The target was the flagellar assembly factor FliW from an Actinomycetota bacterium, possibly a single domain of it: MPVTDEPTPDVHAIRFPEGIPGFPHLTEFTLVEIVENGAFQLLQSLEDPDVAMVVCVPWLFFPDYAPELSDDDRDAIGLDRPEDAVVFCPVTLEPDANRVHLNLMGPFVVHRETLIGRQVVLAESGHPLRATVDLETV

The starting nanobody, numbered sequentially rather than by an antibody scheme, was: QVQLQESGGGLVQAGGSLRLSCVASGRSVKDLVFVWFRQAPGKERKFVAAIMGSLTFYAESVKGRFTISRDNAKNTVHLQMNSLKPEDTAVYYCHSVEADGATAYWGKGTQVTVSS

Here is the predicted structure of the unmutated complex.
Amino acid sequence: MPVTDEPTPDVHAIRFPEGIPGFPHLTEFTLVEIVENGAFQLLQSLEDPDVAMVVCVPWLFFPDYAPELSDDDRDAIGLDRPEDAVVFCPVTLEPDANRVHLNLMGPFVVHRETLIGRQVVLAESGHPLRATVDLETV
Amino acid sequence: QVQLQESGGGLVQAGGSLRLSCVASGRSVKDLVFVWFRQAPGKERKFVAAIMGSLTFYAESVKGRFTISRDNAKNTVHLQMNSLKPEDTAVYYCHSVEADGATAYWGKGTQVTVSS
Repeated sequence: MPVTDEPTPDVHAIRFPEGIPGFPHLTEFTLVEIVENGAFQLLQSLEDPDVAMVVCVPWLFFPDYAPELSDDDRDAIGLDRPEDAVVFCPVTLEPDANRVHLNLMGPFVVHRETLIGRQVVLAESGHPLRATVDLETV
Repeated sequence: QVQLQESGGGLVQAGGSLRLSCVASGRSVKDLVFVWFRQAPGKERKFVAAIMGSLTFYAESVKGRFTISRDNAKNTVHLQMNSLKPEDTAVYYCHSVEADGATAYWGKGTQVTVSS
């Protein structure tokens, strides 16, 4: 199932029933908008205040991004329609170069209505782990 | 282990100014994303300002009045707050997130009270 850019809803809690990589025990998160256009957000654990990461909406930087969910991923999220998928990617900052790297291979995908999600792995599709963006253009 | 300590809060009249500081230990501030949050009594914690590399971002309610900055030599992030209003009254928290990975840190907060 291919998914496209959809607006992130205003949410208080997102559930990842399988946790996230490195933190399989943390299942409840929130998104905090840190840029007024929503390009960058904090994915903040509601269970462990010391767990948070920067995420971003990939289409703002990579408009041709075309992630395709497997049947297993779709079933785990309960995703029937592609327009119900909200997508955001983990970000790594390269501070000296004012540059970020988006993990386009491992996006988070969340159902907009149920707020159930999963970090999916798109390893067979050729999406890069480190897609580079210069921060001066943000 | 990174520790964050806020300072600079206090009581100020409306229209006044305060400068908050967040001193980091254990990591260079240049290697972290910093976010100021605030929490008014009985309200949710809300985003105020962020600094990420050389880029700065602000909540609409504070844009033009508040300035976030980084002093790498003192390993400190500042929030200069001008033209303060009673609705700016809150506990202000310094929050940092590792540039790589999912580790984050919180300060204990500093109280800002703006009287009318």

All structures and binding effects described here were predicted from computer models of the interface, and none was measured.

Under Val97→Lys, predicted affinity for the target fell sharply. In the starting design, this CDR3 valine rested against the target's Leu42, Ala52 and Met53, whereas the lysine variant could not be placed on the target with confidence. A long, charged side chain probably suited that nonpolar patch poorly, since burying a charge strips away its water. The starting design remained the parent sequence, the best so far and the basis for the next variant.

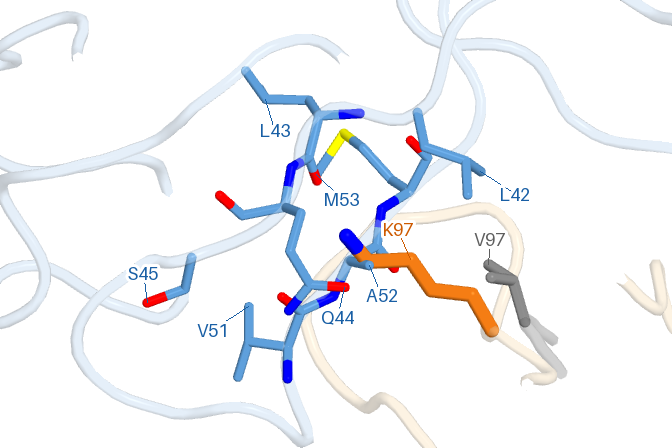
Val97→Lys is laid onto the parent's pose near target Leu42, Ala52 and Met53, with the old side chain in gray, the new one in orange and target residues in blue. In every panel, a dashed line is a polar contact in that particular model; the description keeps to bonds found in a majority of the models.

The variant combining Ser54→His, Val97→Tyr and Ala104→His showed a large loss in computed affinity. Ser54 in CDR2 had hydrogen-bonded to target Asn98, while Ala104 in CDR3 had lain against target Asp50 and Ala52 and paired its backbone with that of Asp50. With bulky rings at these sites and in place of Val97, no reliable binding arrangement emerged. Crowding was a plausible cause, but no single substitution could be blamed.

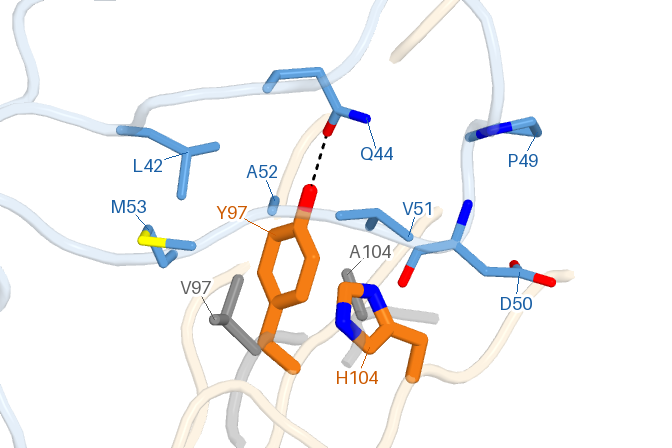
Ala104→His and Val97→Tyr are shown with target Leu42, Asp50, Ala52 and Met53.

Ala102→Asp was a large loss for predicted binding. This CDR3 alanine had touched target Phe23 and Met53 and formed a backbone-to-backbone hydrogen bond with target Ala52. The aspartate variant had no trustworthy placement. One reading was that a short, negatively charged side chain was hard to accommodate beside an aromatic ring and a methionine.

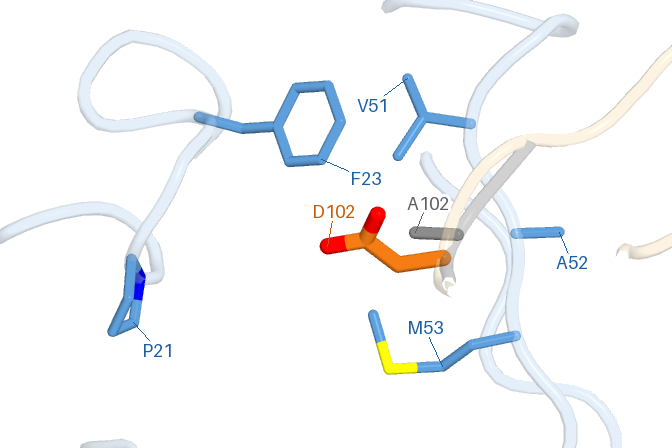
Ala102→Asp is shown beside target Phe23, Ala52 and Met53.

Under Met52→Leu, modelled affinity held about steady. In CDR2, leucine leaned on target Phe40 and Leu93 just as methionine had, and binder Ala99 picked up a contact with target Pro95. The two side chains are hydrophobic and similar in volume, which probably let either serve this patch. With no clear advantage, the substitution was not carried forward.

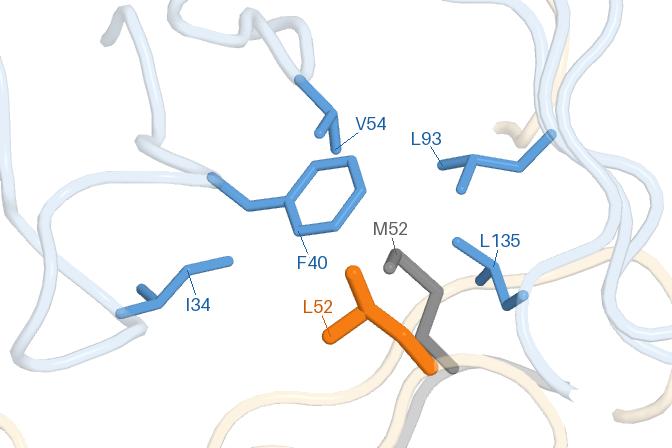
Met52→Leu is shown among target Ile34, Phe40, Leu93 and Leu135.

The variant with Ala102→Asn, Thr103→Asn and Ala104→Gly, assessed against the target, showed a steep drop in predicted affinity. In this stretch of CDR3, the alanines had made backbone hydrogen bonds with target Ala52 and Asp50, while Thr103 only grazed those residues. The variant's position on the target was uncertain. A polar amide beside target Phe23, or a flexible glycine in a segment held by its backbone, might have contributed, but the effects were not separated.

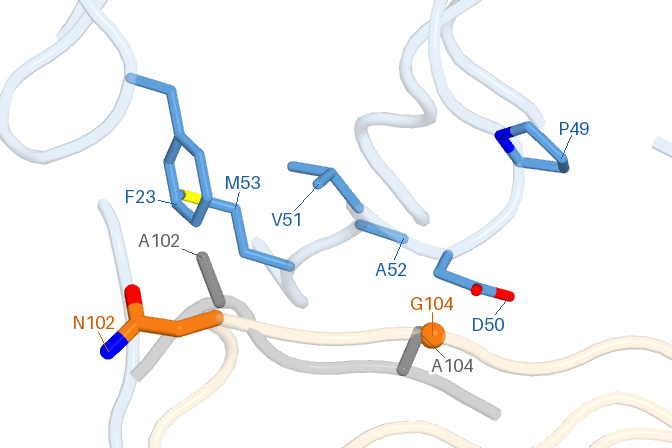
Ala102→Asn and Ala104→Gly are shown with target Phe23, Asp50 and Ala52.

Ala99→Asp was a major loss for computed binding. Ala99 in CDR3 had sat against target Leu93 and shared a backbone hydrogen bond with it, and the variant gave no dependable complex. In this parent sequence, the loop may have held the new carboxylate too close to a hydrophobic surface.

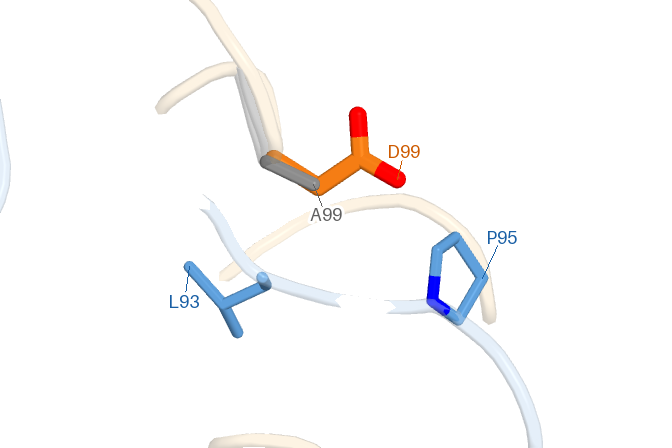
Ala99→Asp is shown next to target Leu93 and Pro95.

Under Ala99→Leu and Gly101→Val, both in CDR3, predicted affinity went down. Leu99 lay against target Thr92 and Leu93 but lacked alanine's backbone hydrogen bond to Leu93. Gly101 had brushed target Ala52 and Met53, whereas valine made no consistent contact. Elsewhere, binder Phe57 gained a contact with target Ile34. The added hydrophobic contact apparently did not make up for the lost backbone pairing, though either substitution could have disturbed the loop.

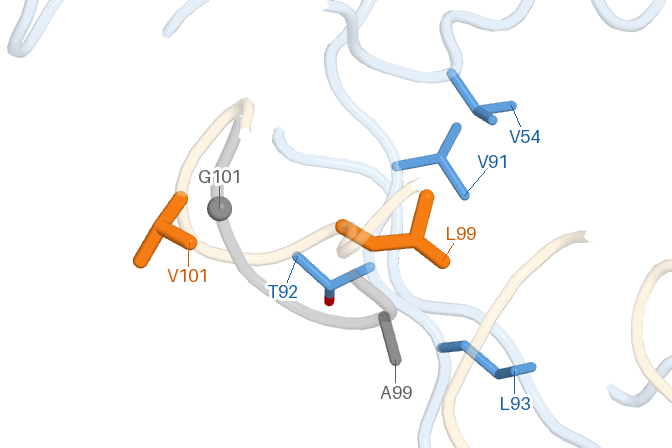
Ala99→Leu and Gly101→Val are shown with target Val54, Thr92 and Leu93.

The variant carrying Phe57→Leu, Ala99→Glu and Ala102→Arg showed a large loss in modelled affinity. Phe57 in CDR2 had rested on target Val35, and the CDR3 alanines had met target Leu93, Phe23 and Met53. This combination removed an aromatic ring and introduced two long, charged side chains. Its placement was too uncertain to reveal which change mattered.

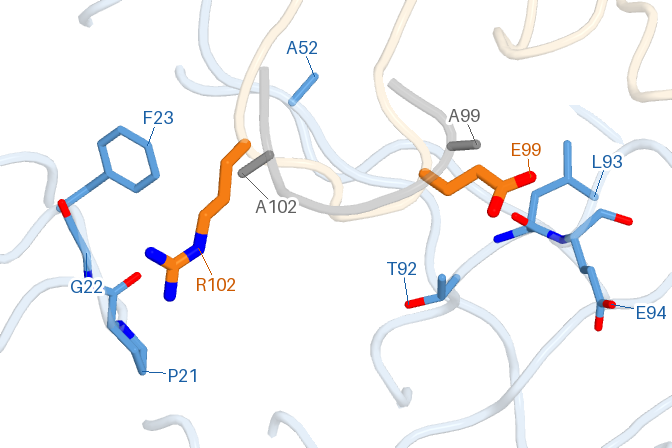
Ala102→Arg and Ala99→Glu are laid onto the parent's pose near target Pro21, Phe23 and Leu93.

His95→Asn with Ala104→Lys was a heavy loss for predicted binding. His95, at the base of CDR3, had hydrogen-bonded to target Gln44, and Ala104 had fitted against target Asp50 and Ala52. Lysine might seem a natural partner for that aspartate, but no credible complex emerged to support a salt bridge. The shorter asparagine may have fallen short of Gln44, or the lysine may have disturbed the backbone pairing with Asp50.

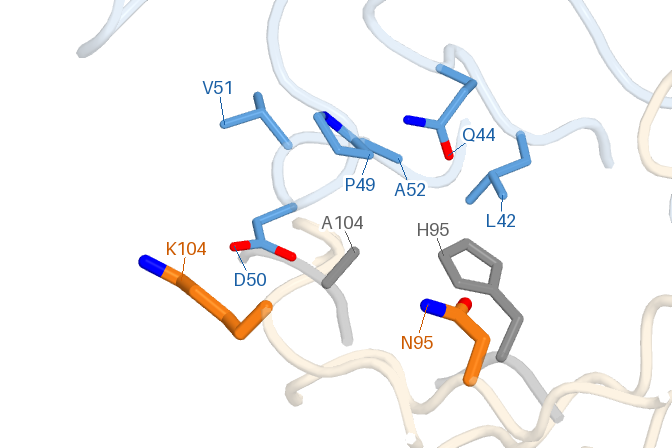
Ala104→Lys and His95→Asn are shown with target Gln44, Asp50 and Ala52.

Under Ala102→Met, computed affinity dropped steeply. Methionine looked chemically compatible with target Phe23 and Met53, which the alanine had touched, yet the variant found no well-defined position. Hydrophobic character alone was evidently not enough here. The larger side chain may not have fitted the loop as it sat in this parent sequence.

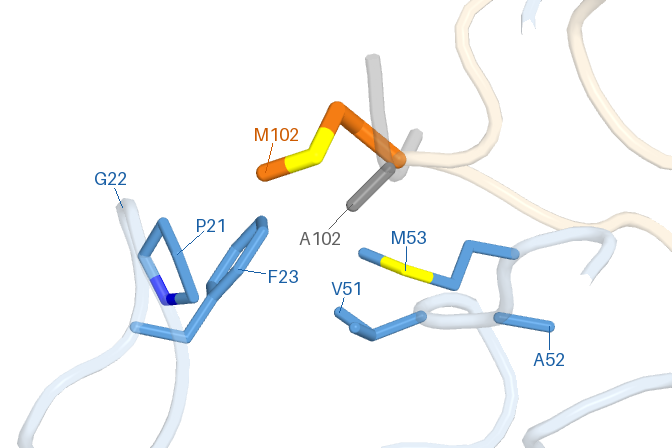
Ala102→Met is shown beside target Pro21, Phe23 and Met53.

The variant with Ala99→Arg and Asp100→Asn showed a loss in predicted affinity. These CDR3 neighbours had contacted target Leu93 and Thr92, respectively. Together the substitutions made the loop more positive and added bulk where its backbone met the target. The modelled complex was unreliable, so no new contacts could explain the decline.

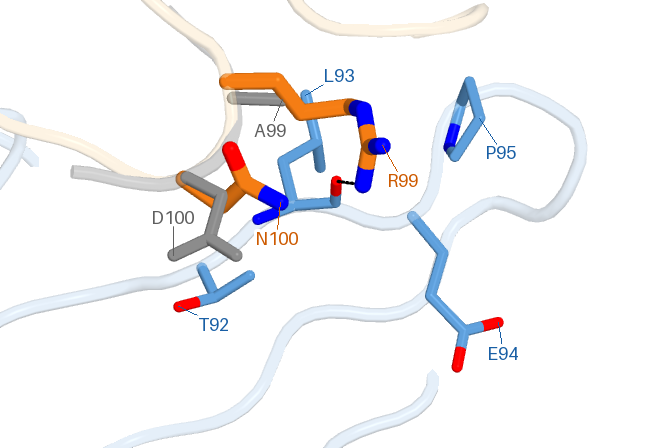
Ala99→Arg and Asp100→Asn are shown with target Thr92, Leu93, Glu94 and Pro95.

Thr103→His was a gain for predicted binding. The CDR3 threonine had only skimmed target Asp50 and Ala52, whereas histidine settled against target Phe23. Its flat ring probably offered that aromatic side chain a better surface, putting a little-used position to work. This variant became the parent sequence.

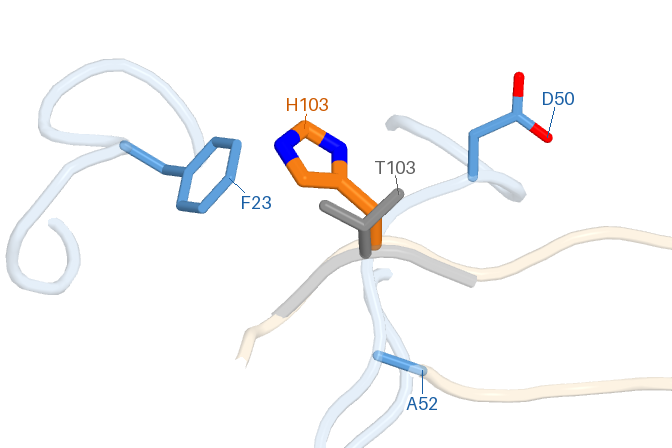
Thr103→His is shown with target Phe23, Asp50 and Ala52.

Under Ala102→Arg, made with His103 now in place, modelled affinity fell a long way. Alanine had still contacted target Phe23 and Met53 and paired with the backbone of target Ala52, but the arginine variant could not be positioned reliably. Like aspartate and methionine before it, arginine seemed hard to accommodate here as a lone change.

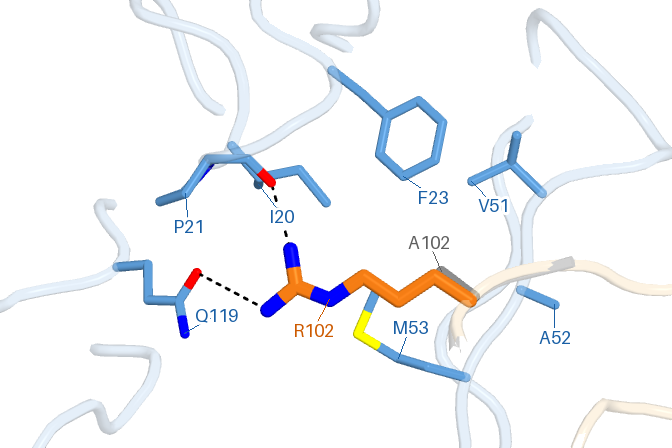
Ala102→Arg is shown among target Pro21, Phe23, Ala52 and Met53.

The variant pairing Val97→Pro with Ala99→Asp showed a large loss in computed affinity. Val97 had occupied the target patch of Leu42, Ala52 and Met53, and Ala99 had bonded to the backbone of target Leu93. No convincing arrangement replaced these contacts. Proline restricts the backbone and could have distorted CDR3, but Ala99→Asp had already been damaging alone, so proline's share was unknown.

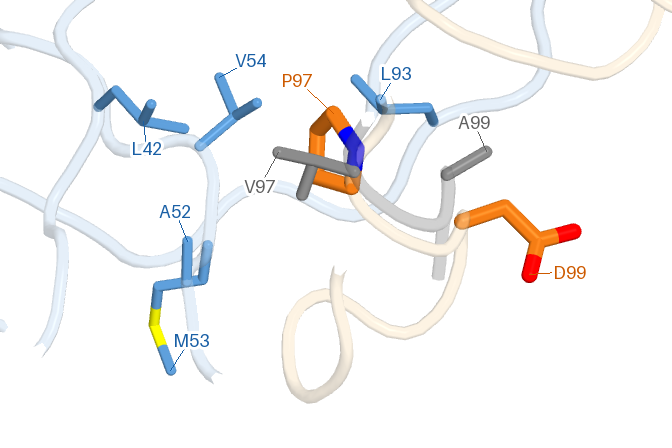
Val97→Pro and Ala99→Asp are shown with target Leu42, Ala52, Met53 and Leu93.

Ala99→Asp, made alone on the His103 parent sequence, was again a large loss for predicted binding. Where alanine had nestled against target Leu93 and paired with its backbone, aspartate left the complex poorly defined. His103 by itself thus did not make the charge acceptable.

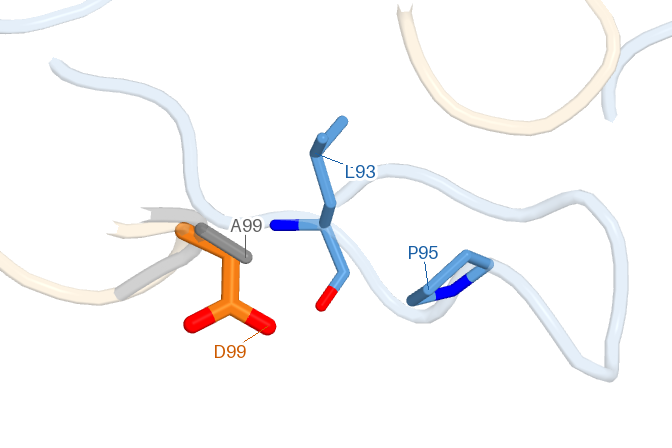
Ala99→Asp is shown near target Leu93 and Pro95.

Under Phe57→Asn, Ala99→Asp and Ala102→Arg together, predicted affinity rose sharply. Phe57 had touched target Val35, but Asn57 hydrogen-bonded to the backbone of target Glu33 and lay along the stretch from Glu33 to Glu36. An amide can satisfy exposed backbone groups in a way that a phenyl ring cannot. Asp99 kept the backbone bond with target Leu93 and now rested on target Pro95. Arg102 kept the backbone bond with target Ala52 and the contact with target Phe23, though not the one with Met53. Elsewhere, binder Leu32 in CDR1 came against target Leu93, Pro95 and Leu135, while binder Phe47 left target Ile34 and binder Ser54 lost its hydrogen bonding to target Asn98.

Asp99 and Arg102 had each been very unfavorable alone on this same parent sequence, so the substitutions appeared to depend on one another. The scattered contact changes suggested that the nanobody had shifted into a position that could accommodate both. Asn57 was never tested alone, nor the charged pair without it, so the credit belonged to the set. All three were carried into the new parent sequence.

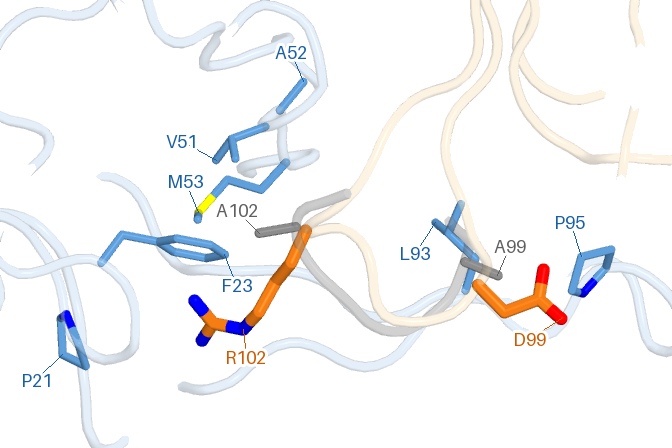
Ala102→Arg and Ala99→Asp are shown with target Phe23, Ala52, Leu93 and Pro95.

The variant with Val29→Ser and Met52→Leu showed a gain in modelled affinity. Val29 in CDR1 had made no stable target contact, and serine only just reached target Asp96. Leu52 touched target Val35, Phe40 and Leu135, as methionine did in this parent sequence. Farther away, binder Arg102 gained a hydrogen bond to the backbone of target Pro21, binder Val97 gained contact with target Ala52, and the binder's framework Phe37 lost contact with target Leu42. The contacts at the substituted sites did not explain the gain, which may have come from a small adjustment of the whole interface. Met52→Leu had been neutral earlier, but in a different background, so neither substitution could be singled out. Both entered the parent sequence.

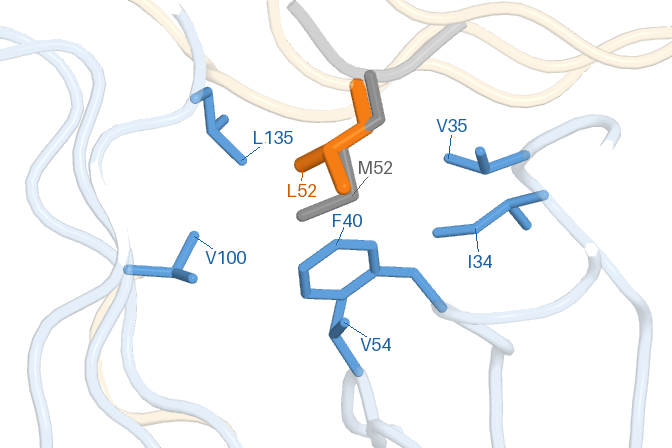
Met52→Leu is shown among target Ile34, Val35, Phe40 and Leu135.

The combination of Val33→Phe, Thr56→Ile and Ala104→Gly was a large loss for predicted binding. In CDR1, Phe33 pressed against target Ile34, Val54 and Leu93, which valine had scarcely reached, and binder Lys30 gained a salt bridge and a backbone hydrogen bond with target Asp96. However, binder Leu32 lost its hold on target Leu93, Pro95 and Leu135. In CDR2, Thr56 had paired with the backbone of target Glu36, whereas isoleucine made no lasting contact. Gly104 kept the backbone bond with target Asp50. The phenylalanine may have displaced Leu32, although the lost CDR2 bond or glycine's flexibility could also have mattered. None of these substitutions was kept.

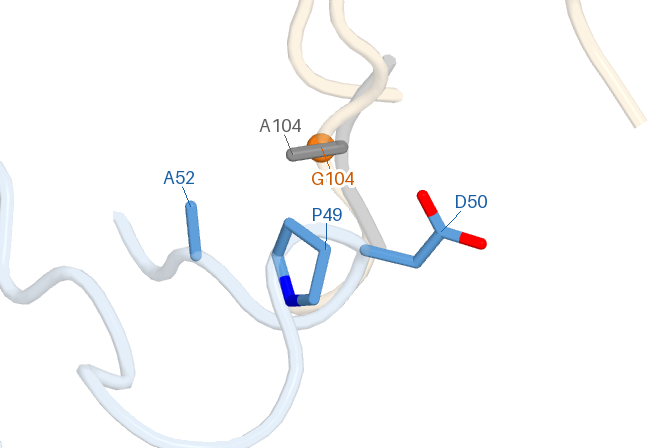
Ala104→Gly is shown beside target Pro49, Asp50 and Ala52.

The best design overall carried Val29→Ser, Met52→Leu, Phe57→Asn, Ala99→Asp, Ala102→Arg and Thr103→His. It had a confidently modelled interface and was predicted to bind far better than the starting nanobody. Its sequence was: QVQLQESGGGLVQAGGSLRLSCVASGRSSKDLVFVWFRQAPGKERKFVAAILGSLTNYAESVKGRFTISRDNAKNTVHLQMNSLKPEDTAVYYCHSVEDDGRHAYWGKGTQVTVSS

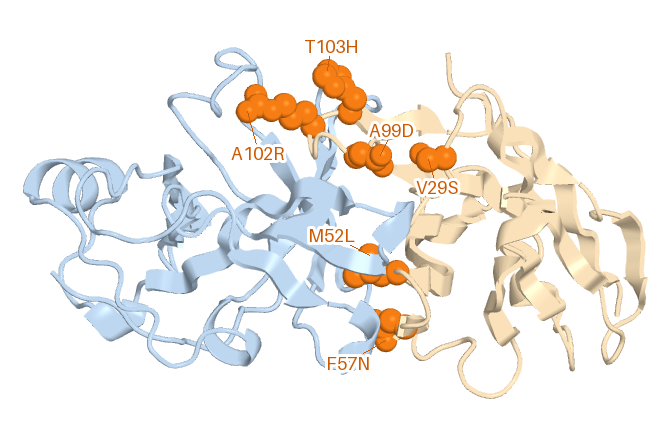
The whole final complex is shown with the target in pale blue, the binder in pale orange and the side chains that differ from the start as orange spheres.

Taken together, the predictions favored a binder that paired its backbone with the target's: binder Asp99 with target Leu93, Arg102 with Ala52, Ala104 with Asp50, and Thr56 with Glu36. Around these bonds they favored moderately sized hydrophobic side chains, with binder Leu32 on target Leu93, Pro95 and Leu135, binder Leu52 on target Val35, Phe40 and Leu135, and binder Val97 on target Ala52. Histidine at binder position 103, against target Phe23, was the only improvement isolated as a single substitution. The binder's His95, Asn57 and framework Trp106 supplied hydrogen bonds to target Gln44 and the backbones of target Glu33 and Pro49, respectively.

The predictions disfavored lysine at binder position 97, the lone replacements tried for Ala99 and Ala102, and combinations that gave up backbone pairing, even when new contacts appeared. Every variant that altered binder Ala104 fared poorly, though always alongside other changes, so alanine remained the cautious choice. Charged residues at binder positions 99 and 102 were favored only as Asp99 and Arg102 together with Asn57, a set best kept intact.